The target was mouse glutathione-specific gamma-glutamylcyclotransferase 1.

Target sequence: MKQESASQSTPPPSLSPAPSSAQPSWGDGDPQALWIFGYGSLVWKPDFAYSDSRVGFVRGYSRRFWQGDTFHRGSDKMPGRVVTLLEDREGCTWGVAYQVRGEQVNEALKYLNVREAVLGGYDTKEVTFYPQDTPDQPLTALAYVATPQNPGYLGPAPEEVIATQILACRGFSGHNLEYLLRLADFMQLCGPQAQDEHLEAIVDAVGTLLPCSYLPEQPLALT

Starting binder sequence: MDEKQIENFFKALRERAKNPTPENKFLVENLARIMKFKGLHKEFTEEERKEQKEILKIFGIPPQ

The predicted pose of the binder on its target:
């Protein structure tokens, strides 16, 4: 199940040994290490052991609240909105890369693959990650990306519609709004260069809609 | 406009403070988080900062 993490299931890519030439951008030059890129709930709740973490961004992808969640942030009847990545040549997505080593690798992949295998419809992608503090030393990281074939995929919608859905939903992990605002808190930590227009538009819409809500008239979004 | 958003925020706070239910606490708390996210809290007047503090206190919400 999607644990509020940006990553959802596909079988892990083979971590076959790097080609005979060294792969210095892979695992920080350590062939026994793997970097995992989080861009949703993994930025505040990775739920696996790791040996290092780096704040930074990937290029070529945009973050979109186009994935549905029927357990953590919503229900079968009212799926919550969580994030996935869209390939976008001009896109830039801020998040956290987590380094796992040795036994941590299998444990992290098992954790991510179990959740992702249940749902299906995820790709694993190798992404180029640029640490905020050393952007001239990029890393290769693994990202789990929900595709349109995912059973929970909700797809594009205007940010105002997404905001309405977020305000209406709660699940096992709490309100969908909390997911949104935890991600927004992370973006503040990253600074102004990490601005995400899609996320900001959703938060703006929530800010407009929420004062006009006539609680307790909202159907159960706040219970 | 930022001024209109700030005005609407305080209108909502005052309205919800008339009936401090758990539902209104949730709304007020998350509106304050949103204003902080947008940086609009930095544009509050001294009177507005004081008013926000008093309303949050009614709901038992810790000051930011």
């Amino acid at each position: 199940m999607k644990q509020e993490s940006a990553s959802q299931s596909t079988p892990p890519p083979s971590l076959s040994p790097a080609p005979s030439s060294a792969q210095p951008s892979w695992g920080d030059g350590d062939p026994q290490a793997l970097w995992i890129f989080g861009y949703g709930s993994l930025v505040w709740k990775p739920d696996f052991a790791y040996s290092d973490s780096r704040v930074g961004f990937v290029r070529g992808y945009s973050r979109r609240f186009w994935q549905g969640d029927t357990f953590h942030r919503g229900s079968d009847k009212m799926p919550g909105r969580v994030v996935t990545l869209l390939e976008d040549r001009e896109g830039c997505t801020w998040g956290v890369a987590y380094q796992v080593r040795g036994e941590q690798v299998n444990e992290a992949l098992k954790y991510l693959n179990v959740r992702e295998a249940v749902l299906g419809g995820y790709d694993t992608k190798e992404v180029t990650f640029y640490p905020q503090d050393t952007p001239d030393q990029p890393l290769t990281a693994l990202a789990y990306v929900a595709t349109p074939q995912n059973p929970g995929y909700l797809g594009p919608a205007p940010e105002e519609v997404i905001a309405t859905q977020i305000l209406a939903c709660r699940g096992f992990s709490g309100h969908n709004l909390e997911y949104l605002l935890r991600l927004a808190d992370f973006m503040q930590l990253c600074g102004p260069q990490a601005q995400d227009e899609h996320l900001e538009a959703i938060v703006d819409a929530v800010g407009t809609l929420l004062p006009c809500s006539y609680l307790p008239e909202q159907p159960l979004a706040l219970t | 406009m930022d001024e209109k958003q700030i005005e609407n925020f305080f209108k909502a706070l005052r309205e919800r403070a008339k009936n401090p239910t758990p539902e209104n606490k949730f709304l007020v708390e998350n509106l304050a988080r949103i204003m902080k996210f947008k940086g609009l809290h930095k544009e509050f007047t001294e009177e507005e900062r004081k008013e926000q503090k008093e309303i949050l206190k009614i709901f038992g919400i810790p000051p930011q």

All structures and binding outcomes described here were computed from models of the two proteins together, and none was measured.

## Design 1: I34V

The binder edit I34V was predicted to be damaging. In the binder's second helix, I34 had rested against target L181, V203 and G207. Valine, one carbon smaller, kept the first two but no longer reached G207, and binder A12 lost target P211. The starting binder remained the parent sequence, the best so far and the basis for the next edit.

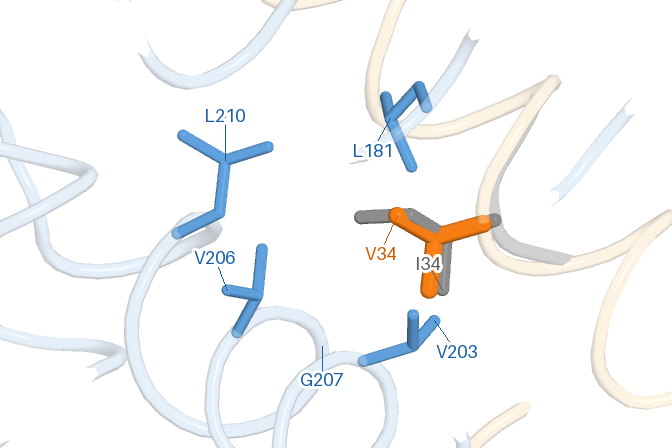
I34V, with the old side chain in gray, the new one in orange, and target L181, V203, V206, G207 and L210 in blue. The close-ups each come from a single predicted structure, whose polar contacts are dashed; the text goes by what most predictions agree on, which may be fewer bonds.

## Design 2: F26W

F26W was expected to enhance affinity and was carried forward. Both rings at this second-helix position lay against target H175 and L177. Since the partners stayed the same, the larger tryptophan may simply have covered them more fully.

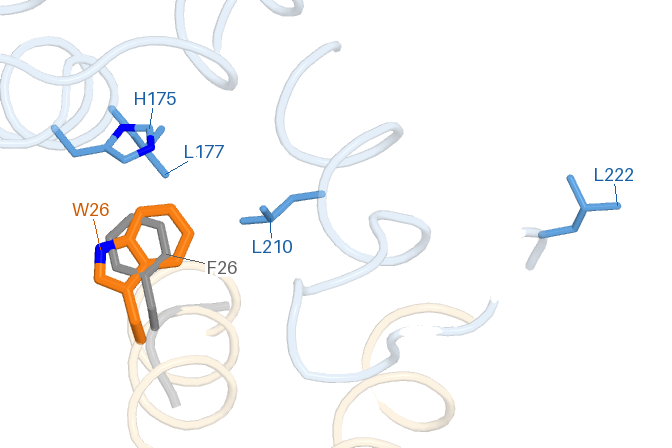
F26W beside target H175, L177, L210 and L222.

## Design 3: E54K

The charge reversal E54K was predicted to be tolerated, with no gain to change the parent sequence. Neither glutamate nor lysine at this third-helix position made lasting contact with the target, which probably explained the indifference to charge.

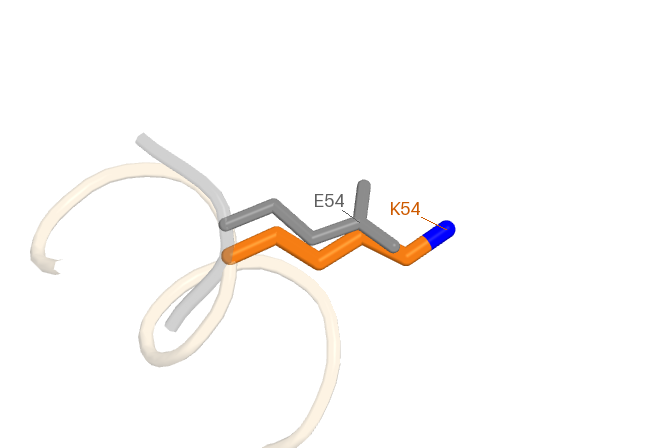
E54K, with no target residue near enough to show.

## Design 4: I34V

With W26 now present, I34V was expected to leave affinity about the same and was not kept. Isoleucine had touched target L181 and G207, whereas valine touched V203. New contacts elsewhere, including a hydrogen bond from binder Q5 to target D204, may have offset the lost packing.

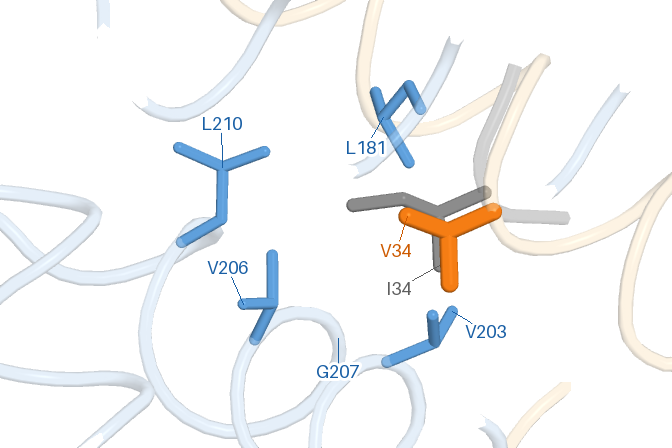
I34V among target L181, V203, V206, G207 and L210.

## Design 5: N30I

Affinity was expected to fall with N30I, so the parent sequence stood. Isoleucine kept asparagine's contacts with target L177 and L181 and added L210. However, its second-helix neighbors W26, L27 and I34 lost target L177, L210 and L181, respectively. The branched side chain may have gained its own contact by disturbing theirs.

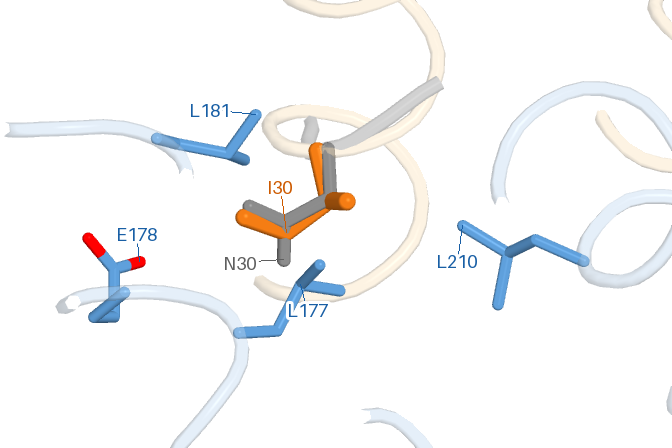
N30I near target L177, E178, L181 and L210.

## Design 6: L27M

L27M was predicted to be tolerated but brought no advantage and was left behind. Leucine and methionine both met target L210 from the second helix, consistent with one hydrophobic side chain standing in for another of similar size.

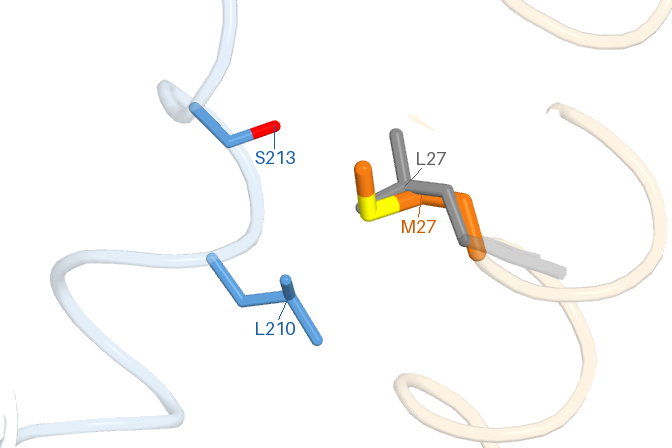
L27M with target L210 and S213.

## Design 7: W26F and Q52L

Together, W26F and Q52L were expected to reduce affinity, and neither was retained. Phenylalanine still touched target H175 and L177, while position 52, in the third helix, had no stable target partner before or after. The smaller ring was the likelier cause given design 2, although this pair did not separate the two effects.

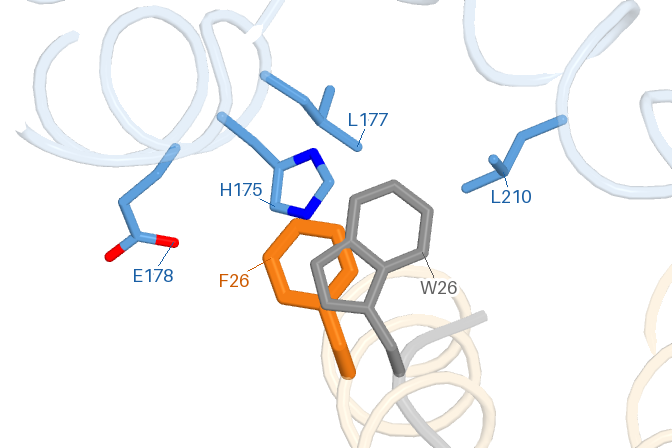
W26F beside target H175, L177, E178 and L210.

## Design 8: R33F

R33F, predicted to be damaging, was discarded. From the second helix, arginine had formed salt bridges with target E178 and D185 while leaning on L181. Phenylalanine touched L181, A184 and D185 but could not pair with either negative charge. Its packing apparently did not make up for the salt bridges.

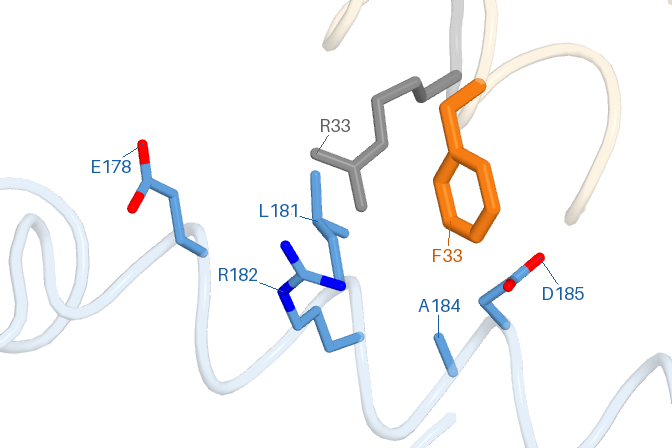
R33F facing target E178, L181, R182, A184 and D185.

## Design 9: L31Q

L31Q was predicted to be advantageous and entered the parent sequence. Leucine, in the second helix, had contacted target L210 and P211, whereas the polar glutamine kept only L210. Meanwhile, binder R16 settled against P211 and formed a hydrogen bond to the L210 backbone. The benefit may therefore have been indirect, arising from better engagement of the first helix.

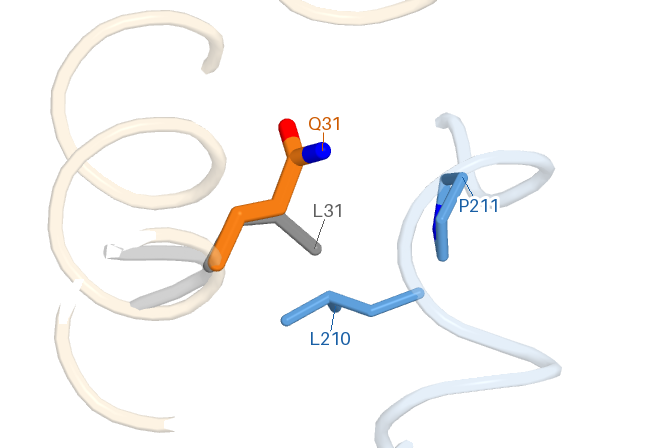
L31Q next to target L210 and P211.

## Design 10: I34V

In the parent sequence carrying W26 and Q31, I34V was expected to enhance affinity and was adopted. Valine retained target L181 and V203 but gave up V206 and G207, while binder K38 gained packing against target D204. These contacts did not clearly explain the improvement. The same edit had now been predicted to be damaging, tolerated and advantageous, suggesting that its value depended on the surrounding sequence.

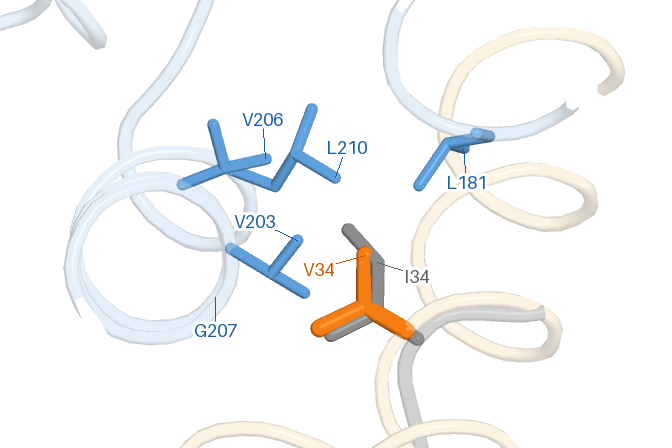
I34V with target L181, V203, V206, G207 and L210.

## Design 11: L27Y and R33Y

The combination of L27Y and R33Y was predicted to be severely damaging and was dropped. In the parent sequence, binder L27 had touched target S213 and L215, and binder R33 had paired with target E178 and D185. The edited binder could not be placed reliably, so its contacts were unknown. Losing arginine's charge plausibly contributed, as in design 8, but either tyrosine could also have been hard to accommodate.

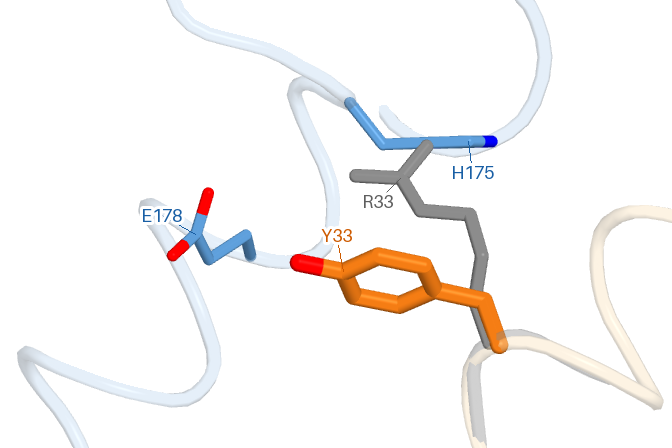
R33Y near target H175 and E178, with the old binder overlaid on the new pose.

## Design 12: Q5M and F9H

Q5M and F9H were jointly expected to enhance affinity, and both first-helix edits were carried forward. Position 5 exchanged a hydrogen bond with target D204 for packing against G207, where the absence of a side chain may have left room for methionine. F9 had lacked a consistent partner, and H9 only grazed target P211, which binder N8 now also contacted. Neither edit could be credited alone.

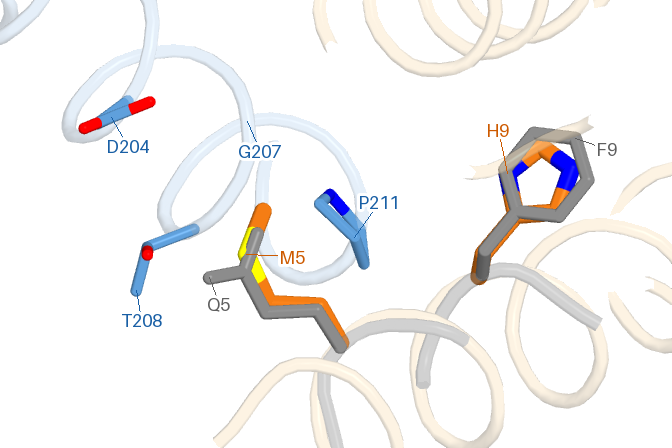
Q5M and F9H alongside target D204, G207, T208 and P211.

## Design 13: W26F

On its own, W26F was predicted to be damaging, so tryptophan stayed. Phenylalanine preserved the contacts with target H175, L177 and L215 and even added L220. The list of partners thus did not explain the loss, though the result agreed with design 2 in favoring the broader ring.

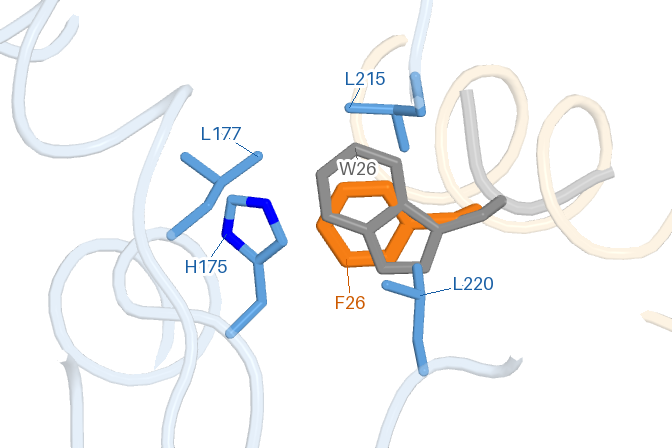
W26F among target H175, L177, L215 and L220.

## Design 14: K25R

Little change in affinity was expected from K25R, and the parent sequence was kept. The edit preserved a positive charge in the second helix, and neither side chain engaged the target steadily. Nearby binder residues lost target L215 and found other partners, with no evident net effect.

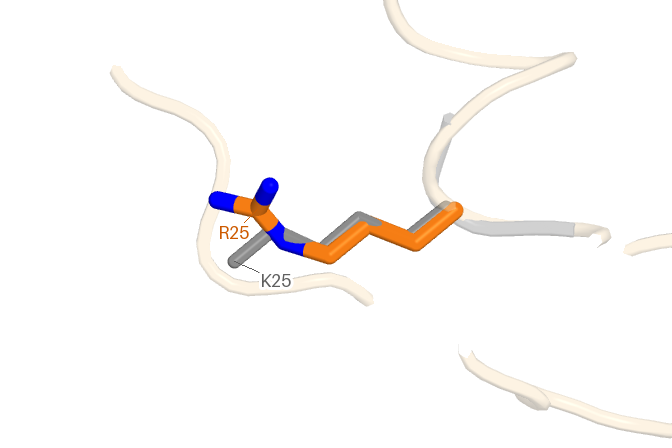
K25R, with no target residue close enough to appear.

## Design 15: N8D

N8D was predicted to be tolerated, without a benefit that would carry it forward. Asparagine and the similarly shaped aspartate both rested on target P211, suggesting that this first-helix contact depended little on charge.

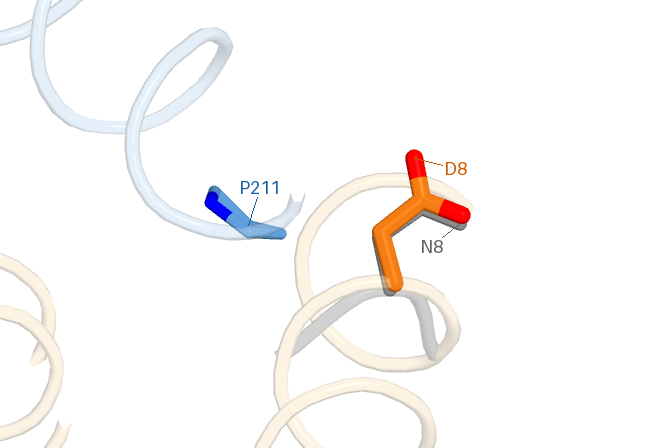
N8D beside target P211.

## Design 16: W26F and N30S

Pairing W26F with N30S was expected to leave affinity essentially unchanged, and the parent sequence stood. Phenylalanine kept target H175 and L177 but lost L215, while serine maintained asparagine's contact with L177. Because W26F alone had been predicted to be damaging in this same parent sequence, the smaller serine may have compensated, although the contacts did not show how.

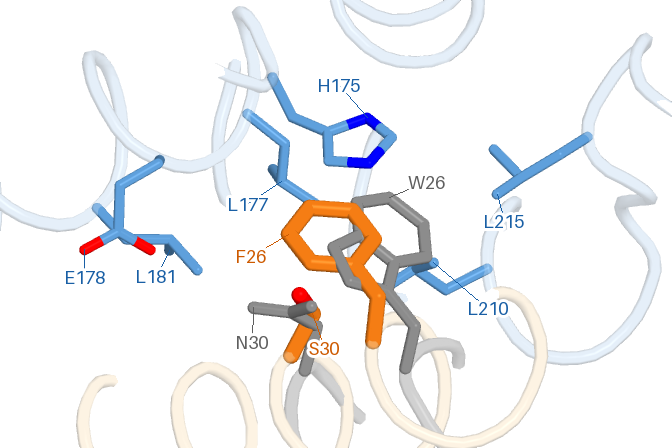
W26F and N30S with target H175, L177, E178, L181, L210 and L215.

## The resulting binder

Design 12 was the best overall, combining Q5M, F9H, F26W, L31Q and I34V. Its interface was modeled with confidence, and together its edits were expected to enhance affinity greatly over the starting binder.

Final binder sequence: MDEKMIENHFKALRERAKNPTPENKWLVENQARVMKFKGLHKEFTEEERKEQKEILKIFGIPPQ

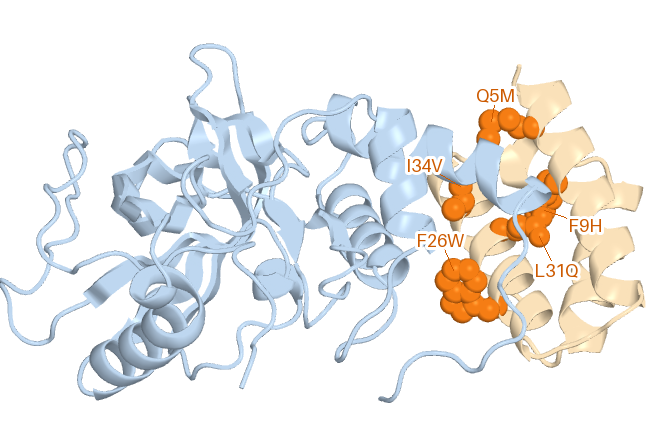
The whole final complex, with the target in pale blue, the binder in pale orange and the side chains that differ from the start as orange spheres.

## What the predictions favored

The binder's second helix carried most of the modeled interface. The predictions favored a broad aromatic side chain, tryptophan, at position 26 against target H175, L177 and L215, and a positive arginine at 33 to pair with target E178 and D185. Glutamine suited position 31 beside target L210, and the compact, hydrophobic valine was preferred at 34 against target L181 only once Q31 was present. Binder F37 lay against target A184, Q188 and V203, and binder K38 formed a salt bridge with target D204, although neither position was varied.

The first helix added contacts around target G207 and P211. Binder M5 and H9 were favored as a pair, N8 and A12 rested on the target's proline, and binder R16 hydrogen-bonded to the target backbone at L210, P211 and S213.

The predictions argued against an aromatic replacement for binder R33, isoleucine at position 30, and shrinking W26 to phenylalanine on its own. They offered no reward for the edits at binder positions 25 and 54, which lacked lasting contact with the target.